# Design review of a minibinder against a DUF1579 protein

The binder covered a patch of strands and loops on its target, a DUF1579 domain-containing protein from Pseudomonadota. This surface presented basic and acidic side chains around a tryptophan and a valine. Binding was never measured, and every structure and outcome here was computed.

Target sequence: MSDQTDSPQSSGRADDFDFLFGPWWVAHRKLRHRLAGSTDWIAFDGRCEVRPLLGGAANLDENWLDDPSGAYRALTIRLFDRHAARWSIRWVDARVMHMEPPVVGGFDGDEGVFLGRDEWAGRPILVRFIWRRLGPGRAHWEQAFSDDEGQAWEANWTMDFTRAA

Starting binder, 89 residues: GVREELRRAMERLAGRIRALIAAGRSAADLSGDEIAENAAILREITELALRVFTGEQVYRDLRVLREDPNPEVRVRVLDDMARRLEELR

The two are predicted to dock like this:
Amino acid sequence: MSDQTDSPQSSGRADDFDFLFGPWWVAHRKLRHRLAGSTDWIAFDGRCEVRPLLGGAANLDENWLDDPSGAYRALTIRLFDRHAARWSIRWVDARVMHMEPPVVGGFDGDEGVFLGRDEWAGRPILVRFIWRRLGPGRAHWEQAFSDDEGQAWEANWTMDFTRAA
Amino acid sequence: GVREELRRAMERLAGRIRALIAAGRSAADLSGDEIAENAAILREITELALRVFTGEQVYRDLRVLREDPNPEVRVRVLDDMARRLEELR
């Protein structure tokens, strides 16, 4: 494990995602043009269902995304490393069935920050997830990229969760 | 073969995107039919590319094509993939 990704603000707990278990309606927003200073967003709906695995040491979500460029399915796998006190989170898009690089972090209070390294259109980037617990039946997630080693961040995808009946 | 099928699919999508650029249109101007047609070609590209290319770069390229509707970015990625396709031997 590389020391470059270590962050003291993200000392996680095994119950960090317990709020997320069960079914959700999701309001998605995606930035049309990433890393271009754009303010042009698309919006669409989705559904998410989250369950614990491995006695709470992991969890899985299943997503239905009604993206206007084509509806698709995806999953997220989250694994808790009890020795490092950190979660790793990986996305799988069913259109390619490939495990994307992880983001790693944990919650501090009602905000979870997760960081990882990736590449976008030939550019090395940092990827940041922010999760926010917003009280009963509500949560927020966002993804941001940085192409300057974290000096500036551009949010490019948000999900607003409302508990489904 | 699969390589020729992939070349043709990539050329078809890139051609459609270049026509959009030449017409001064943006991704926001696409009709539902145009979105569906581009998505179908991208599905074909995805299936063929995963049979032809190895390693992590193909997944990075395909993700940009799925997630960034910027026509100039898409054309550059398709052109890069086409160059890599011609380098396979």

Helix 3 of the binder made most of the starting contacts. Its R60 and R63 faced the target's acidic E100, D118 and E119, while its E67 paired with target K30, R34 and R95. The following loop lay against target R32 and H33. Each trial changed the template, meaning the best binder up to that point.

1. V64F made the binder far inferior to the template in predicted binding. On helix 3, both valine and phenylalanine rested against target W120 and A121, but the contact with target H33 passed from binder N70 to P69. The larger ring may have displaced the neighbouring loop.

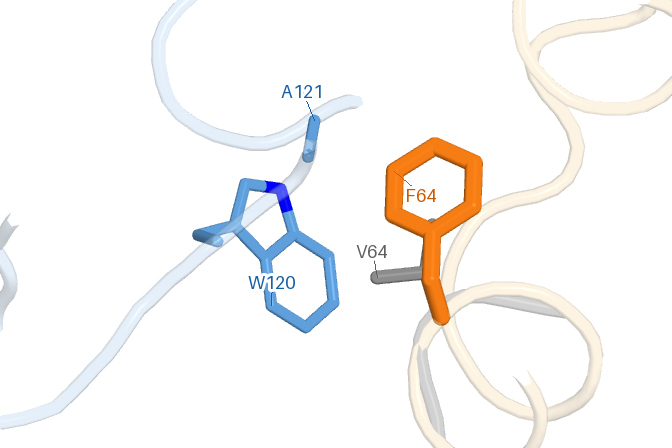
V64F beside target W120 and A121, with the old side chain gray, the new one orange and target residues blue. Dashes in these pictures mark polar contacts in a single prediction; the text goes by what most predictions agree on, which may be fewer bonds.

2. In the D68Q variant, the binder's modelled hold was much weaker. The loop aspartate had only grazed target R32, H33, R34 and W120, yet with glutamine the binder could not be placed reliably. A negative charge near these arginines may matter even without close contact.

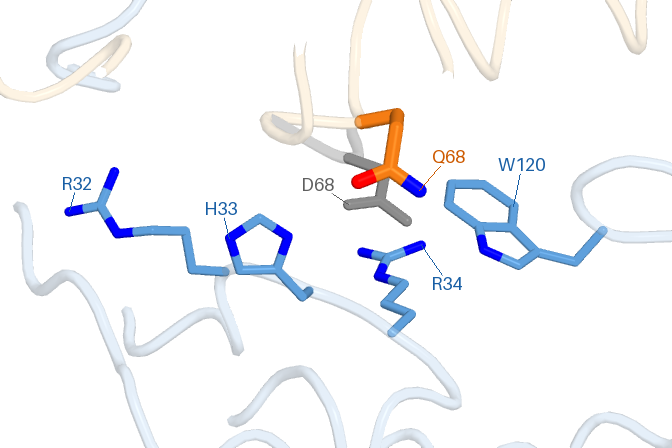
D68Q with target R32, H33, R34 and W120.

3. Next came A27L, which greatly worsened predicted binding. This loop alanine had lain at the fringe of the interface, just brushing target R32, and the variant had no dependable binding position. Leucine may have crowded the loop, though so faint a contact explained little.

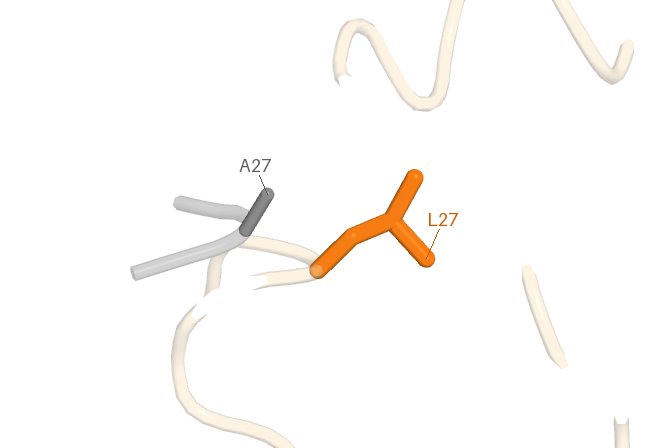
A27L, with no target residue near enough to draw.

4. E56S left the binder inferior to the template in the prediction. The helix 3 glutamate had hydrogen-bonded to target H98, whereas serine, presumably too short, made no lasting contact. New packing between binder Y59 and target V96 apparently did not compensate.

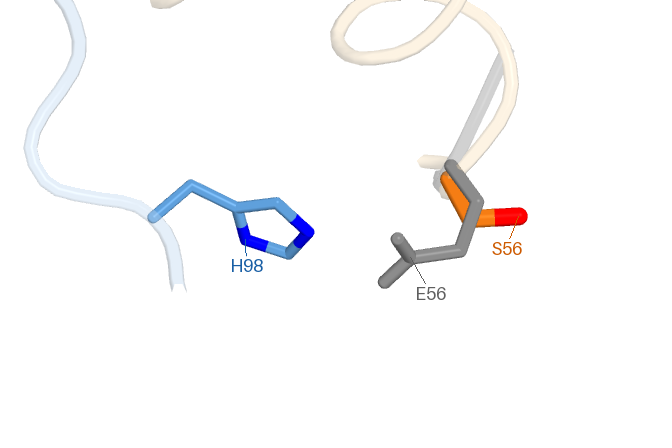
E56S with target H98.

5. With R60K/R66Y, both on helix 3, the computed hold was stronger. Lysine kept the packing and salt bridge with target E119. Tyrosine gave up a salt bridge to target D93 but still lay against target R95 and V96, without placing a positive charge beside R95. Binder Y59 and L62 gained packing against target V96, and binder R63 against target E100, while binder Q57 lost its hydrogen bond to target E119. Less repulsion and closer packing may have helped, but neither change was tested alone. This variant became the template.

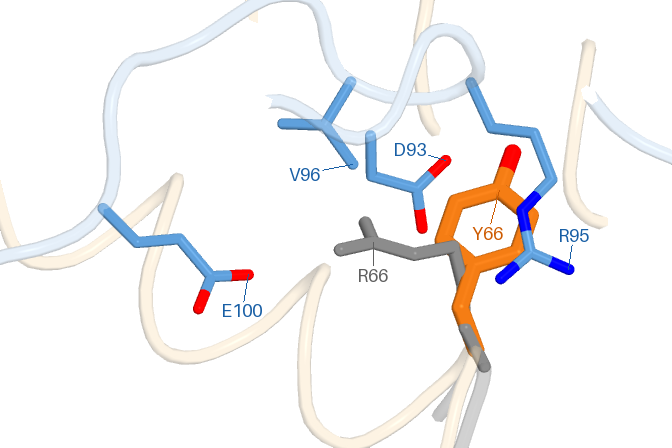
R66Y with target D93, R95, V96 and E100.

6. D68G/N70D was predicted to worsen binding severely. In the template's loop, D68 hydrogen-bonded to and packed against target W120, and N70 leaned on target H33. The variant could not be positioned with confidence. Glycine removed a contacting side chain and aspartate introduced a charge farther along, so either could have been responsible.

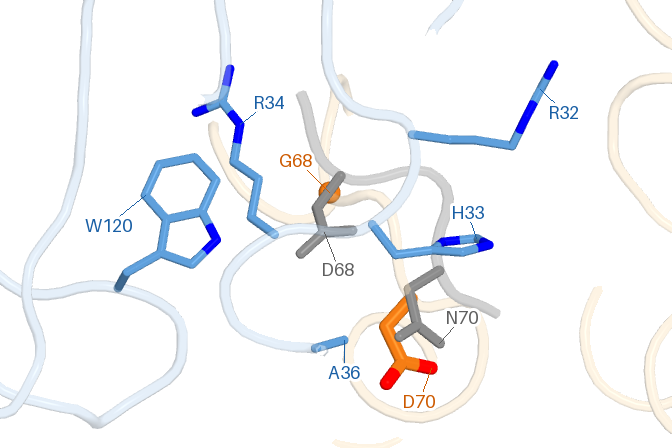
D68G/N70D laid onto the earlier design's pose, with target R32, H33, R34, A36 and W120.

7. R12E/D68E left expected binding about on par with the template. Position 12, on helix 1, made no sustained target contact with either charge. Binder E68 stayed against target W120 but hydrogen-bonded to the backbone of target R34 instead, suggesting that this site had room for a longer acid. The changes were not kept.

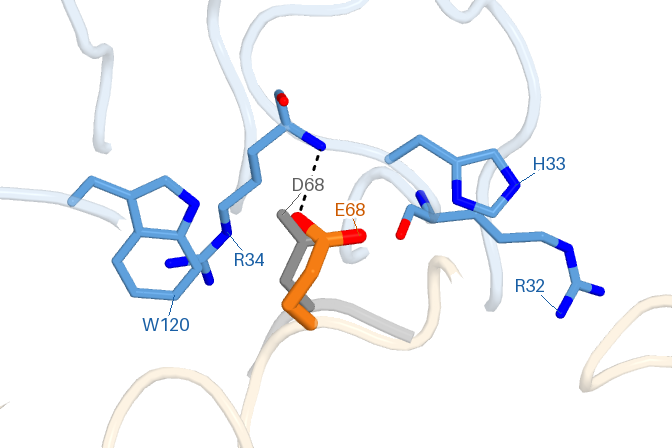
D68E with target R32, H33, R34 and W120.

8. In the E56I/Y59F variant, the predicted hold was far weaker. Isoleucine lost the hydrogen bond to target H98 and scarcely reached it, while phenylalanine preserved the packing against target V96 and H98. As with E56S, losing the polar contact was a plausible cost, although the missing tyrosine hydroxyl could also have contributed.

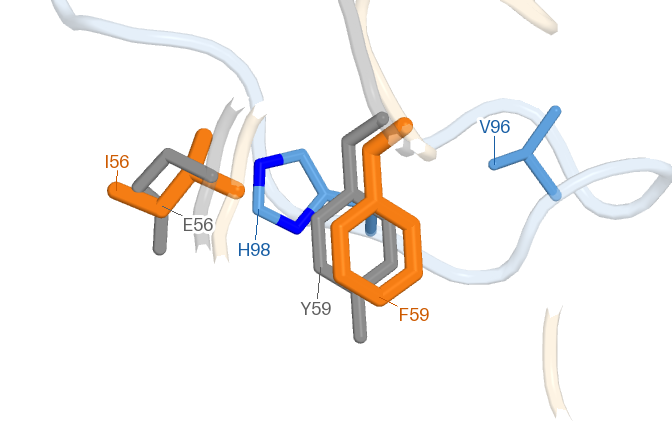
E56I/Y59F with target V96 and H98.

9. Y66R/R74I had little effect on modelled binding and was not carried forward. Arginine at 66 regained the salt bridge to target D93 and the like-charge approach to target R95. The packing gained in trial 5 disappeared, but binder Q57 hydrogen-bonded to target E119, and binder D68 to target H33 and the R34 backbone. Position 74, on helix 4, had no stable target contact before or after. The gains and losses may have cancelled.

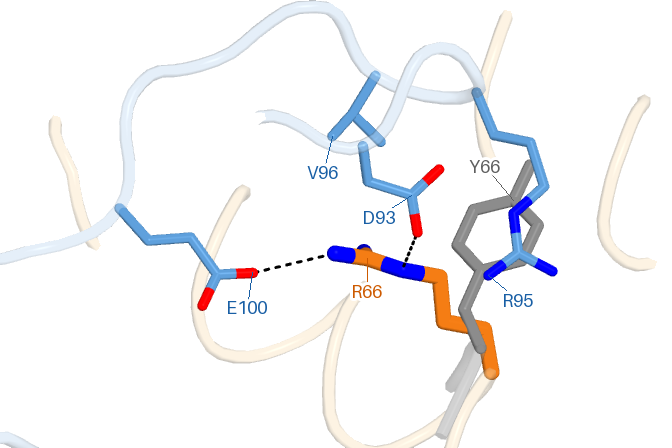
Y66R with target D93, R95, V96 and E100.

10. L62W/V73M made the binder far inferior to the template in computed binding. L62 on helix 3 had packed against target V96, and V73 on helix 4 had only skimmed target A121. No reliable complex emerged, perhaps because the added bulk disturbed the interface or the binder's own helix packing.

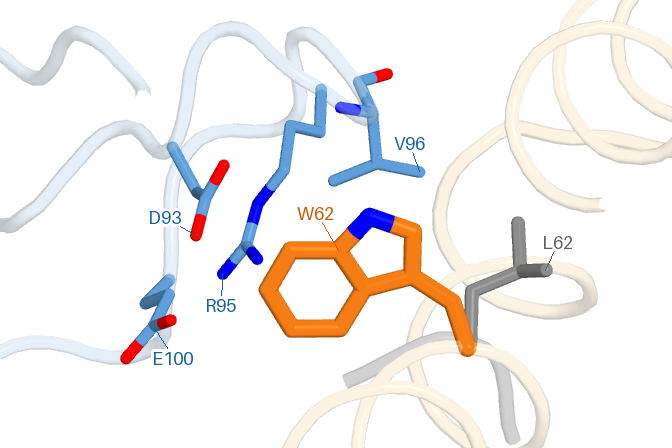
L62W with target D93, R95, V96 and E100.

11. With L62R/V64F, the expected hold was much weaker, and the binder's placement was again uncertain. Arginine put a charge where leucine had met the nonpolar target V96. Phenylalanine, replacing the valine against target W120 and A121, had already fared badly alone, so the cost of L62R could not be separated.

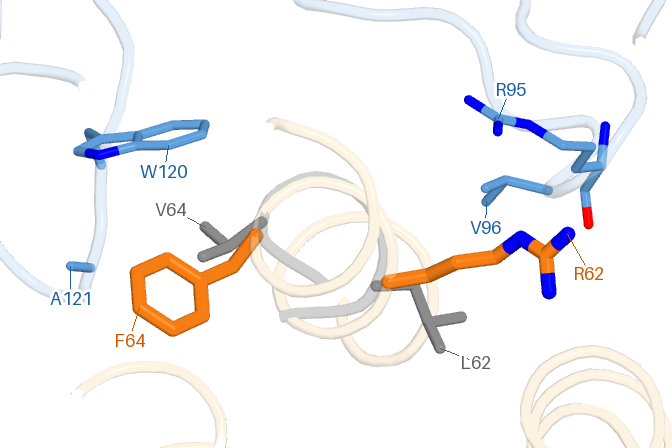
L62R/V64F with target R95, V96, W120 and A121.

12. Next was Y59R/K60Y, which sharply worsened predicted binding. Binder R59 packed against and hydrogen-bonded to target H98 but no longer covered target V96. Binder Y60 lost the salt bridge to target E119 and made only glancing contact there and at P101 and D118. The hydrogen bond from binder D68 to target W120 also disappeared. The surface seemed to prefer the aromatic ring and positive charge in their original order.

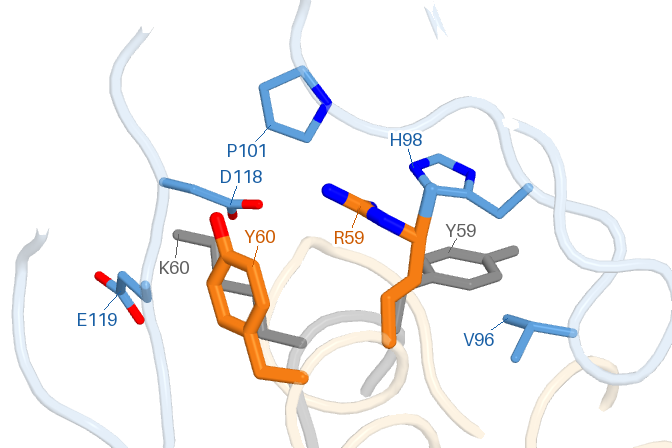
Y59R/K60Y with target V96, H98, P101, D118 and E119.

13. P69G made the binder superior to the template in predicted binding. Proline had rested on target R32, whereas glycine formed a backbone-to-backbone hydrogen bond with it. Binder E67 and D68 each gained a backbone-mediated hydrogen bond with target R34, and D68 also packed against that residue. Glycine has the amide hydrogen and flexibility that proline lacks, which probably let the loop settle closer. This variant became the template.

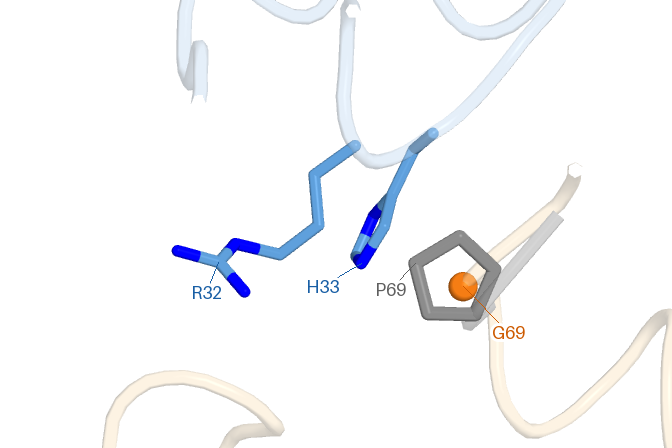
P69G with target R32 and H33.

14. In the A28S variant, the modelled hold was essentially unchanged. Both alanine and serine at this loop position hardly reached target R32, so the hydroxyl apparently added nothing useful. The template kept alanine.

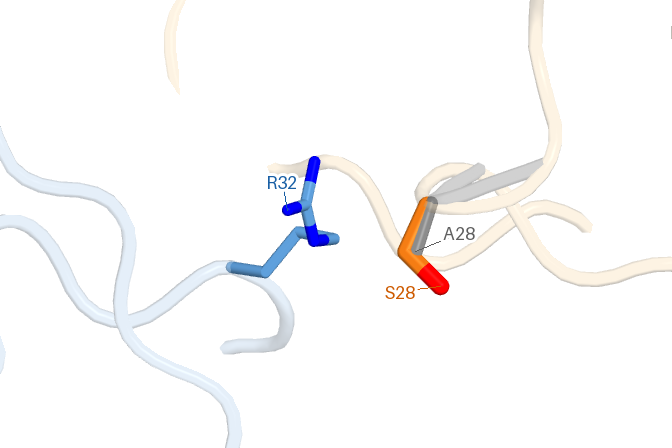
A28S with target R32.

15. K60G was computed to worsen binding greatly. Glycine lost both the packing and the salt bridge with target E119. The contacts that binder E67 and D68 had gained with target R34 also vanished, although binder N70 gained a backbone hydrogen bond to target H33. Besides removing a charge, glycine may have loosened helix 3.

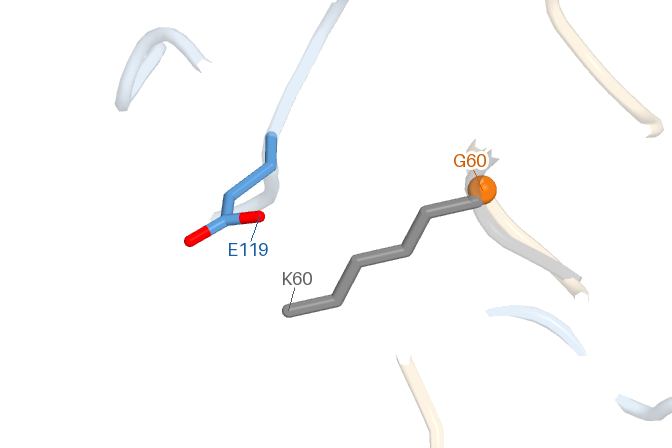
K60G with target E119.

16. N70D left the binder far inferior to the template in the prediction. This loop position lost its contact with target H33. Binder R63 came away from target W120, and target R34 lost its backbone hydrogen bond with binder E67 and its packing with binder D68. Another acid so near those two may have distorted the loop.

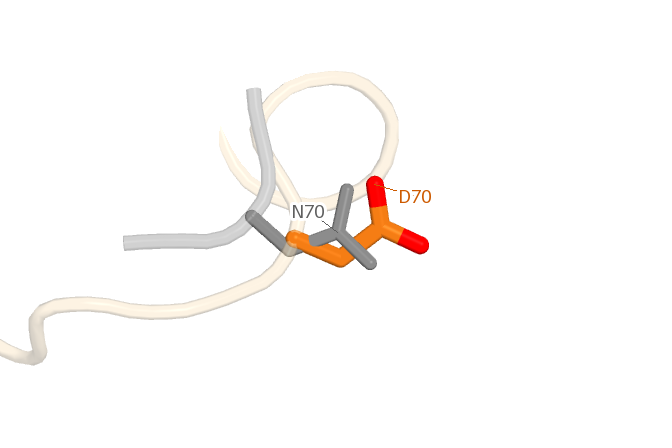
N70D with the old binder laid onto the new pose and no target residue near enough to draw.

The best design overall carried R60K/R66Y/P69G. It was predicted to bind far better than the starting binder, with a confidently modelled interface.

Final sequence: GVREELRRAMERLAGRIRALIAAGRSAADLSGDEIAENAAILREITELALRVFTGEQVYKDLRVLYEDGNPEVRVRVLDDMARRLEELR

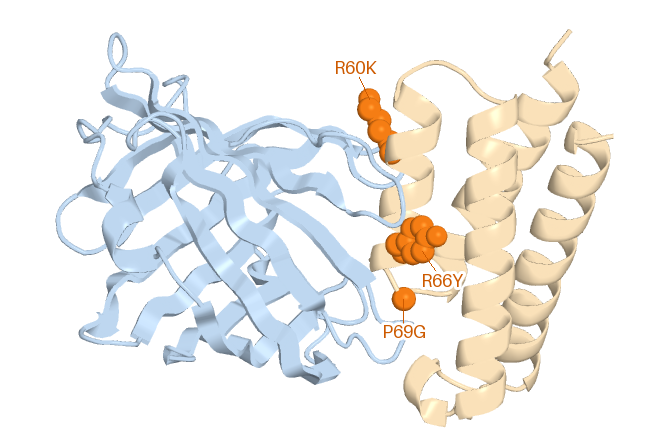
The whole final complex, with the target pale blue, the binder pale orange and side chains that differ from the start as orange spheres.

The predictions favored an interface carried by helix 3 and the loop after it. Along the helix, they favored glutamate at 56 for target H98, a positive side chain at 60 for target E119, and a compact valine at 64 against target W120 and A121. Binder Y59, L62 and Y66 covered target V96, although these were changed only in pairs, and arginine at 66 was tolerated alongside R74I. Binder R63 and E67 bridged to the target's acidic and basic clusters respectively, but were never varied.

In the loop, the predictions favored an acid at 68, glycine at 69 for backbone pairing with target R32, and neutral asparagine at 70 against target H33. They disfavored extra bulk at 27 and 64, and possibly at 62, as well as loss of the charged side chains at 56, 60 or 68 and an added negative charge at 70.